A tyrosine on a strand marks one edge of this site, and helices supply the rest, with oily isoleucine and valine close to charged arginine, lysine and glutamate. The target is a bacterial plasmid stabilization protein, and the binder is a nanobody, a single antibody domain that reaches out with three loops, CDR1 to CDR3. What does each loop position need here? Every structure and every outcome below is computed, not measured, and any of them may be mistaken.

Target sequence: MRRSTNTRLSIVSRYYTLSAKAQRDIHSIAKQSMANFGEMQTREYVTGLKEVLGGLAINPDKGKSFTNKSDQREYCYLRYMSHVVYYRQRERDIFIIRILHRRMLPERHL

Starting nanobody: EVQLLESGGGLVQAGDSLRLSCAASGRTFSNYDTGWFRQAPGKEREFVAAIEVIIEITYYADSVKGRFTISRDNAKNTVYLQMNSLKPEDTAIYYCAAINAWVVSDIYSASSYAYWGQGTQVTVSS

Residues are numbered sequentially along each chain, not by an antibody scheme. The starting nanobody has no dependable modelled pose on the target. It is the first template, and each mutant is compared with the template of its moment.

W102→F

Problem: W102 sits in CDR3 of the binder. Does the substitution W102→F earn the tag better, worse or tie?

Solution: Better, and by a large predicted margin, so F102 enters the template. W102 has no reliable placement to describe. F102 has one: its backbone hydrogen-bonds to target Y16, and its ring rests against L18, Q23, I26 and H27. Phenylalanine is the smaller, wholly nonpolar ring, which probably suits this mostly oily patch.

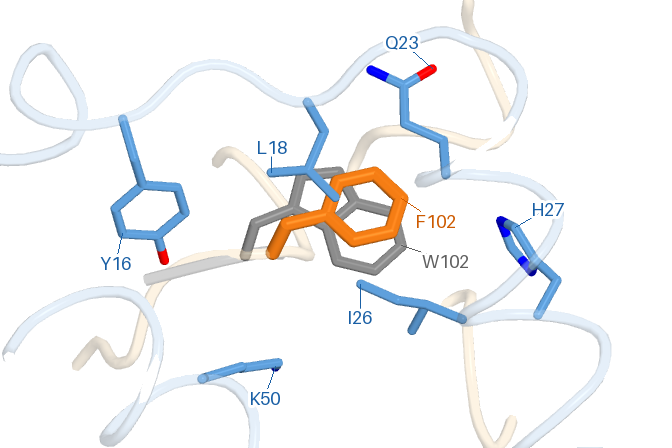
Close-up of W102→F, with the old side chain gray, the new one orange and target residues Y16, L18, Q23, I26, H27 and K50 blue. In every panel, a dashed line is a polar contact in that particular model; only those that persist from model to model count as bonds in the text.

S30→P / I57→T

Problem: S30 is in CDR1 and I57 in CDR2. Where is the S30→P / I57→T mutant predicted to stand relative to the template?

Solution: Ahead of it, by a plain predicted margin, and both substitutions are carried forward. Position 30 keeps its backbone hydrogen bond to target H27. At 57, isoleucine merely lies against E39 and R43, whereas threonine hydrogen-bonds to both. A polar side chain likely suits that charged pair better, though the two substitutions are not tested apart. Nearby, I55 loses its contact with V46.

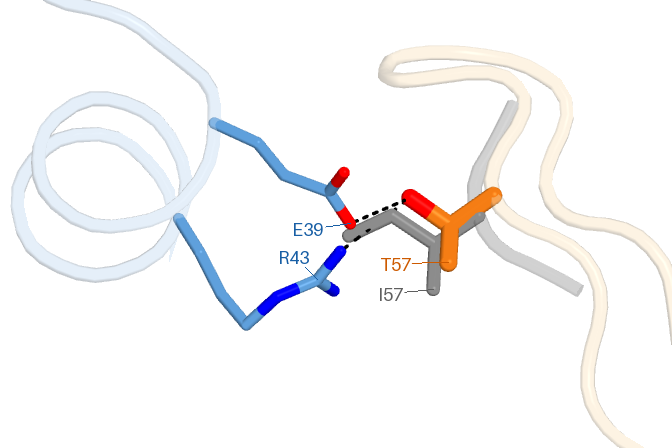
Close-up of I57→T beside target residues E39 and R43.

V53→K

Problem: V53 is a small oily residue in CDR2. Is the V53→K mutant predicted to be a tighter or a looser binder than the template?

Solution: Much looser, by prediction, so V53 stays. Valine sits against target H27; with lysine, the modelled pose is no longer dependable. This substitution is made alone, so the loss belongs to it. The likely reason is that a long, charged side chain replaces a compact, nonpolar one.

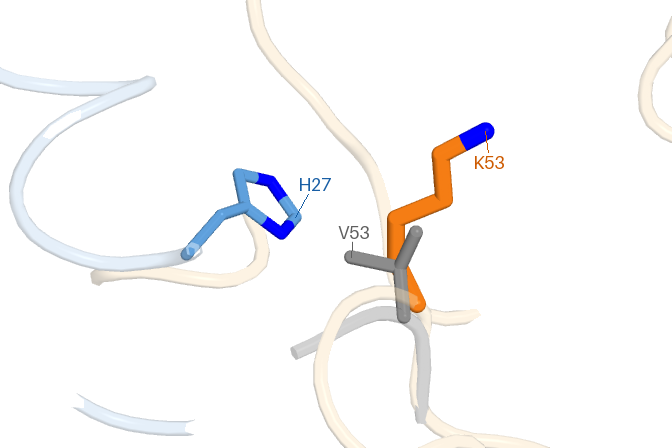
Close-up of V53→K, laid onto the earlier design's pose, with target residue H27.

T57→S / F102→V

Problem: Suppose T57→S / F102→V is dropped from the panel. Does that mean missing a better predicted binder?

Solution: No; the mutant is predicted to bind far worse, and the template is unchanged. In the template, T57 hydrogen-bonds to E39 and R43, while F102 covers L18, Q23, I26 and H27. Neither replacement has a trustworthy position. Valine has no aromatic ring to cover that patch, which may matter, but the pair cannot show which substitution does the harm.

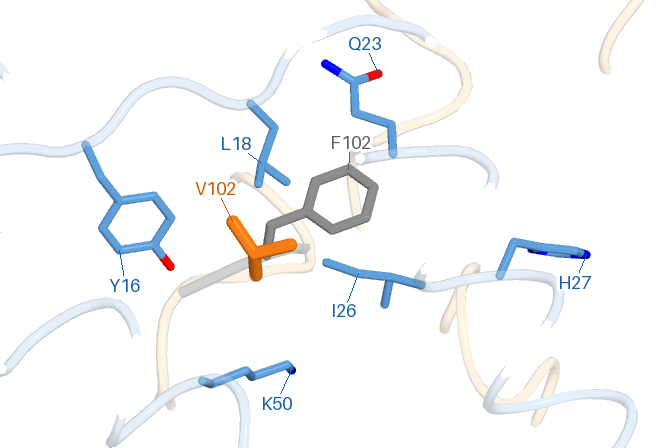
Close-up of F102→V with target residues Y16, L18, Q23, I26, H27 and K50.

Y59→N / Y108→R

Problem: Y59 is in CDR2 and Y108 in CDR3. Better, worse or tie for Y59→N / Y108→R?

Solution: Better, by a plain predicted margin, and both substitutions join the template. The contacts do not explain it. Y59 gives up a hydrogen bond to R43 and N59 makes no steady contact; position 108 has none before or after. T57 now lies against E39 instead of hydrogen-bonding to it, I55 loses T42, and F102 loses H27.

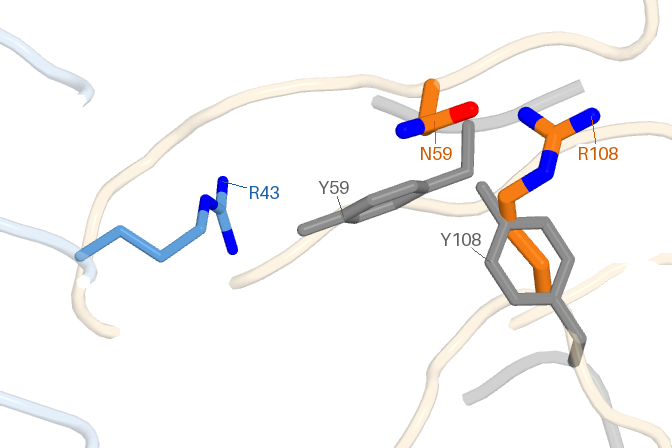
Close-up of Y59→N / Y108→R with target residue R43.

F102→Y / V104→S

Problem: Both positions are in CDR3. Where is the F102→Y / V104→S mutant predicted to stand relative to the template?

Solution: Far behind it, so F102 and V104 remain. Y102 keeps the backbone hydrogen bond to Y16 and the contacts with L18, Q23 and I26. V104 leans on K50 and E51, but S104 only grazes Y16 and K50. Elsewhere, binder E56 gains a hydrogen bond to H27. The smaller, polar serine may give up useful coverage, yet the contacts hardly account for so large a drop.

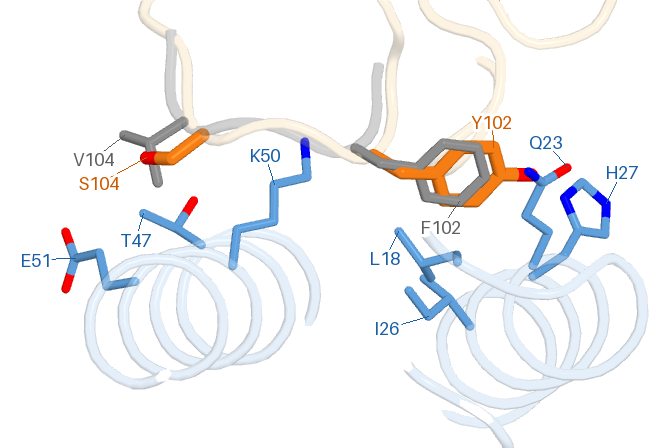
Close-up of F102→Y / V104→S with target residues L18, Q23, I26, H27, T47, K50 and E51.

I54→G / V103→L

Problem: I54 is in CDR2 and V103 in CDR3. Is the I54→G / V103→L mutant predicted to be tighter or looser than the template?

Solution: Much looser, by prediction, and neither substitution is kept. I54 rests on target I26, oil against oil, while V103 makes only slight contact with Y16 and K50. The mutant has no dependable pose. Glycine has no side chain to offer I26, a plausible cause, but V103→L is not tested separately.

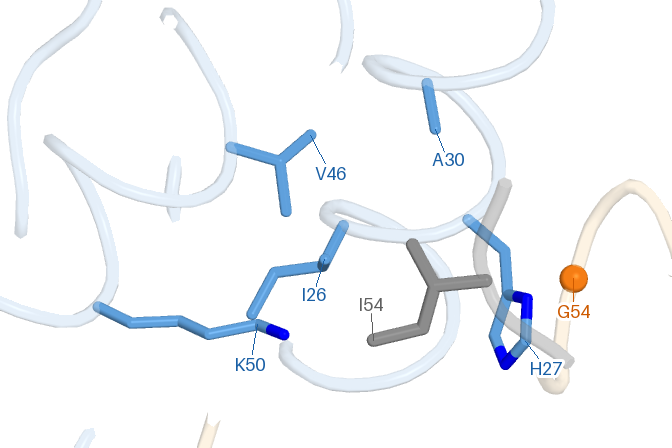
Close-up of I54→G, laid onto the earlier design's pose, with target residues I26, H27, A30, V46 and K50.

A101→T / F102→D

Problem: A101 and F102 are neighbors in CDR3. If A101→T / F102→D leaves the panel, is a better predicted binder lost?

Solution: No; binding is predicted to decline sharply, and the template stands. There, A101's backbone hydrogen-bonds to K50, F102's backbone does the same with Y16, and the ring touches L18, Q23 and I26. The mutant keeps no reliable pose. Aspartate's charge probably fits poorly beside L18 and I26, though A101→T may contribute.

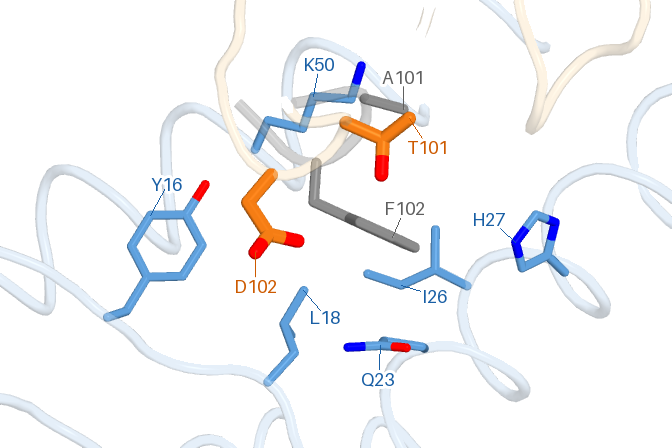
Close-up of A101→T / F102→D, laid onto the earlier design's pose, with target residues Y16, L18, Q23, I26, H27 and K50.

E52→Q / T57→K

Problem: Both positions are in CDR2, near target R43. Better, worse or tie for E52→Q / T57→K?

Solution: Worse, and far worse by prediction, so E52 and T57 stay. E52 forms a salt bridge with R43; Q52 manages only a hydrogen bond. T57 hydrogen-bonds to R43 and touches E39, whereas K57 drops R43 and forms a salt bridge with E39. Losing the negative charge opposite R43 is a likely cost, but the two effects are not separated.

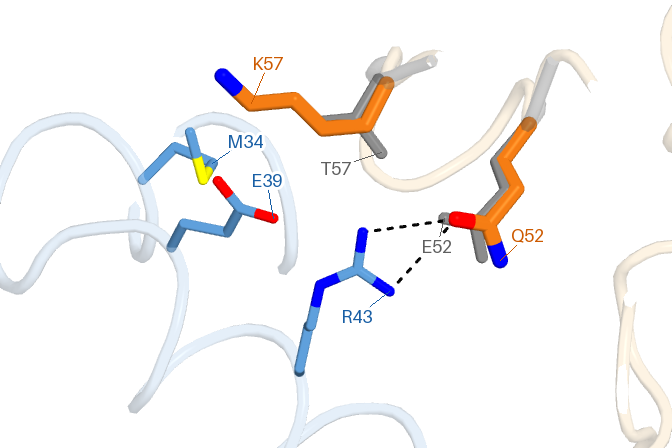
Close-up of E52→Q / T57→K with target residues M34, E39 and R43.

N31→R / F102→I

Problem: N31 is in CDR1, F102 in CDR3. Where is the N31→R / F102→I mutant predicted to stand relative to the template?

Solution: Far behind it, and neither substitution is carried forward. N31 hydrogen-bonds to Q23, while R31 only brushes Q23, R24 and H27. I102 keeps the backbone hydrogen bond to Y16 and touches Y16 and L18, but loses Q23 and I26. Isoleucine is oily yet has no ring, which may explain the thinner coverage. I55 regains V46, without rescuing the prediction.

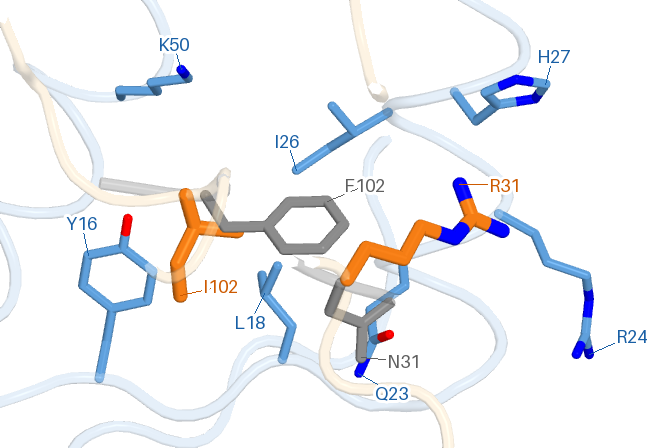
Close-up of N31→R / F102→I with target residues Y16, L18, Q23, R24, I26, H27 and K50.

N31→Q

Problem: Here N31 changes alone, to a slightly longer side chain of the same polar kind. Is the N31→Q mutant predicted to be tighter or looser than the template?

Solution: Neither; predicted affinity is about the same, and the template keeps N31. N31 hydrogen-bonds to target Q23, while Q31 makes only faint contact with it. That hydrogen bond therefore seems to add little in the model.

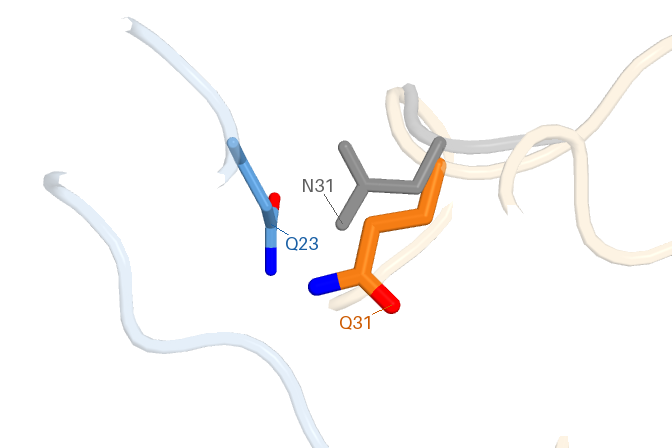
Close-up of N31→Q with target residue Q23.

E52→R / V103→T

Problem: Suppose E52→R / V103→T is dropped. Does the panel lose a better predicted binder?

Solution: No; the mutant is predicted to bind far worse, so the template is unchanged. E52's salt bridge with R43 disappears, and R52 brings a positive charge close to positive K50, a probable source of repulsion. T103 makes the same slight contact with Y16 and K50 as valine. T57 loses its hydrogen bond to R43, while I55 gains T42 and V46 and F102 gains H27.

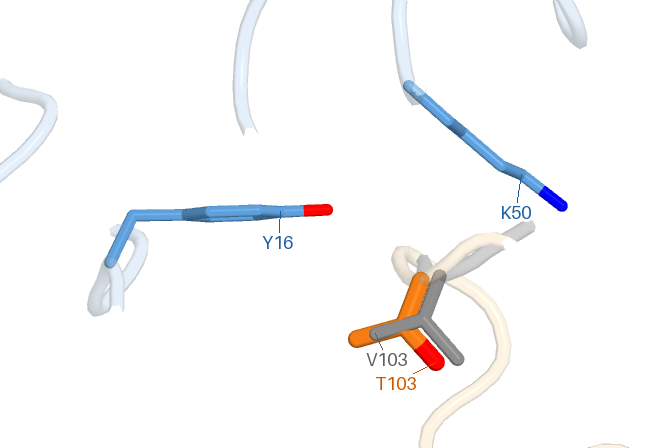
Close-up of V103→T with target residues Y16 and K50.

I54→N / F102→G

Problem: Two oily side chains, one in CDR2 and one in CDR3, are replaced together. Better, worse or tie for I54→N / F102→G?

Solution: Worse, by a large predicted margin, and both originals stay. I54 covers I26, and F102 covers L18, Q23 and I26 while its backbone bonds to Y16. In the mutant neither position can be placed with confidence. Losing nonpolar surface at both points is the likely reason, with no way to divide the blame.

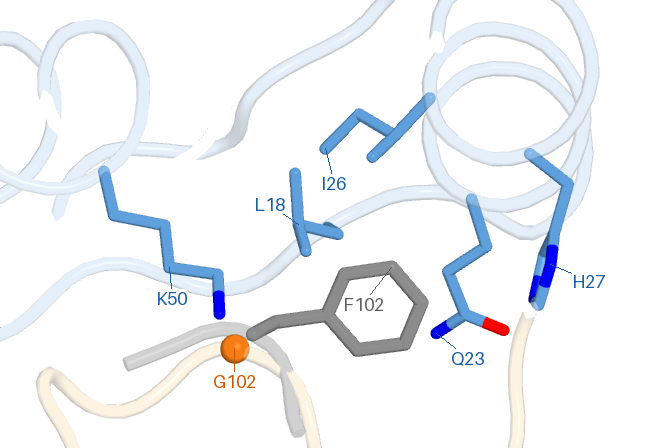
Close-up of F102→G, laid onto the earlier design's pose, with target residues L18, Q23, I26, H27 and K50.

I55→Y / V103→Y

Problem: I55 is in CDR2 and V103 in CDR3, and both become tyrosine. Where is the I55→Y / V103→Y mutant predicted to stand relative to the template?

Solution: Ahead, by a plain predicted margin, and both tyrosines enter the template. I55 touches only R43; Y55 spreads over T42, R43 and V46. V103 barely meets Y16 and K50, whereas the Y103 side chain hydrogen-bonds to Y16's backbone and lies against that residue. F102 also regains H27. Larger, aromatic side chains plausibly cover more here, though their shares are unknown.

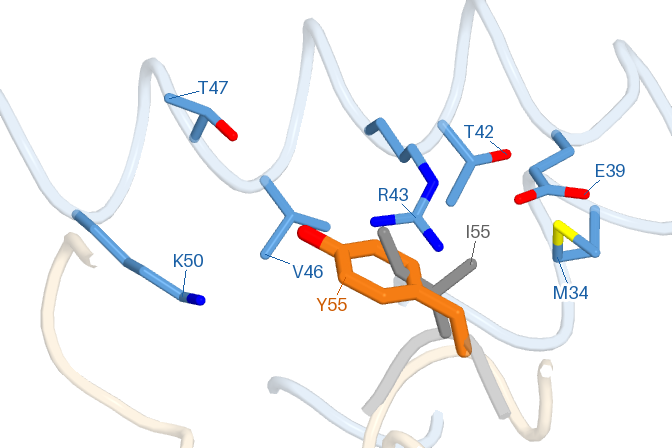
Close-up of I55→Y with target residues M34, E39, T42, R43, V46, T47 and K50.

Y55→G / Y103→N

Problem: Both tyrosines are now replaced by smaller residues. Is the Y55→G / Y103→N mutant predicted to be tighter or looser than the template?

Solution: Much looser, by prediction, and the tyrosines stay. Y55's contacts with T42, R43 and V46, and Y103's with Y16, have no dependable counterpart in the mutant. The loss of two aromatic rings is the likely cause, but not which ring matters more.

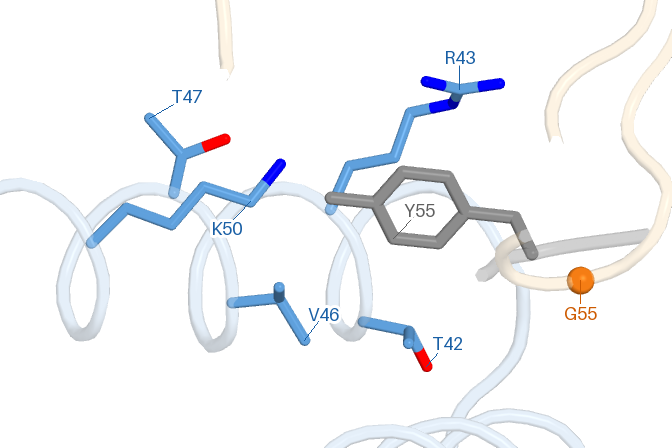
Close-up of Y55→G, laid onto the earlier design's pose, with target residues T42, R43, V46, T47 and K50.

Y55→F / F102→H

Problem: Each substitution swaps one ring for another. If Y55→F / F102→H is dropped, is a better predicted binder missed?

Solution: No; binding is predicted to fall far below the template, which remains as it is. Y55 covers T42, R43 and V46; F102 covers L18, Q23, I26 and H27. Neither new ring has a reliable position. Histidine is more polar than phenylalanine, a possible mismatch with the oily patch, but Y55→F may share the blame.

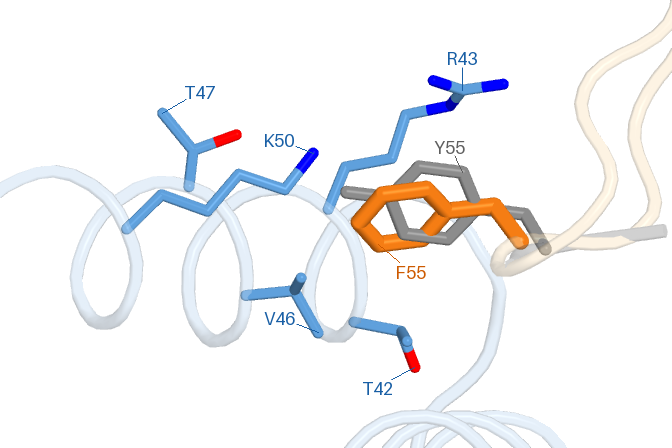
Close-up of Y55→F, laid onto the earlier design's pose, with target residues T42, R43, V46, T47 and K50.

What this target wants

The best design overall, predicted far better than the start, is the template formed by I55→Y / V103→Y. It also carries W102→F, S30→P, I57→T, Y59→N and Y108→R.

Final nanobody: EVQLLESGGGLVQAGDSLRLSCAASGRTFPNYDTGWFRQAPGKEREFVAAIEVIYETTNYADSVKGRFTISRDNAKNTVYLQMNSLKPEDTAIYYCAAINAFYVSDIRSASSYAYWGQGTQVTVSS

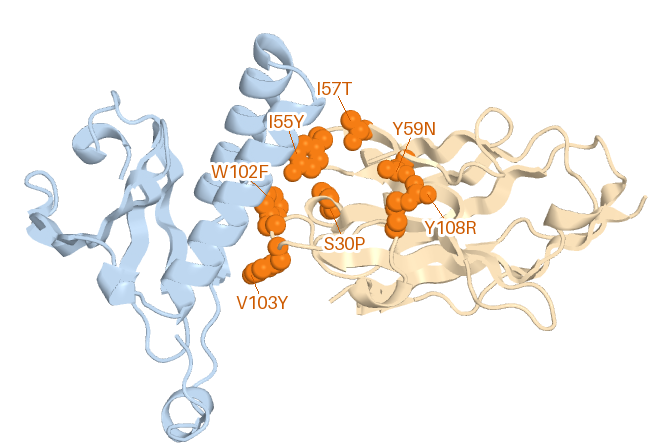
The whole final complex, with the target pale blue, the binder pale orange and the side chains that differ from the start as orange spheres.

Which positions carry the modelled interface? In CDR3, the predictions favor phenylalanine at 102, against L18, Q23, I26 and H27. Replacing tryptophan there is a clean test; valine, tyrosine, aspartate, isoleucine, glycine and histidine all fare far worse, but always with a partner substitution. Tyrosine at 103 is favored beside Y16, and V104 touches K50, while A101 reaches K50 through its backbone.

In CDR2, the predictions favor a negative charge at 52 facing R43, an oily side chain at 54 against I26, tyrosine at 55 over T42, R43 and V46, and threonine at 57 near R43. These too rest on paired substitutions.

What should a designer avoid? Lysine at 53 is the clearest case, since it fails alone. Removing or reversing the charge at 52, or putting glycine or asparagine at 54, also looks unwise. Position 31 tolerates glutamine, and the gain from Y59→N / Y108→R remains unexplained.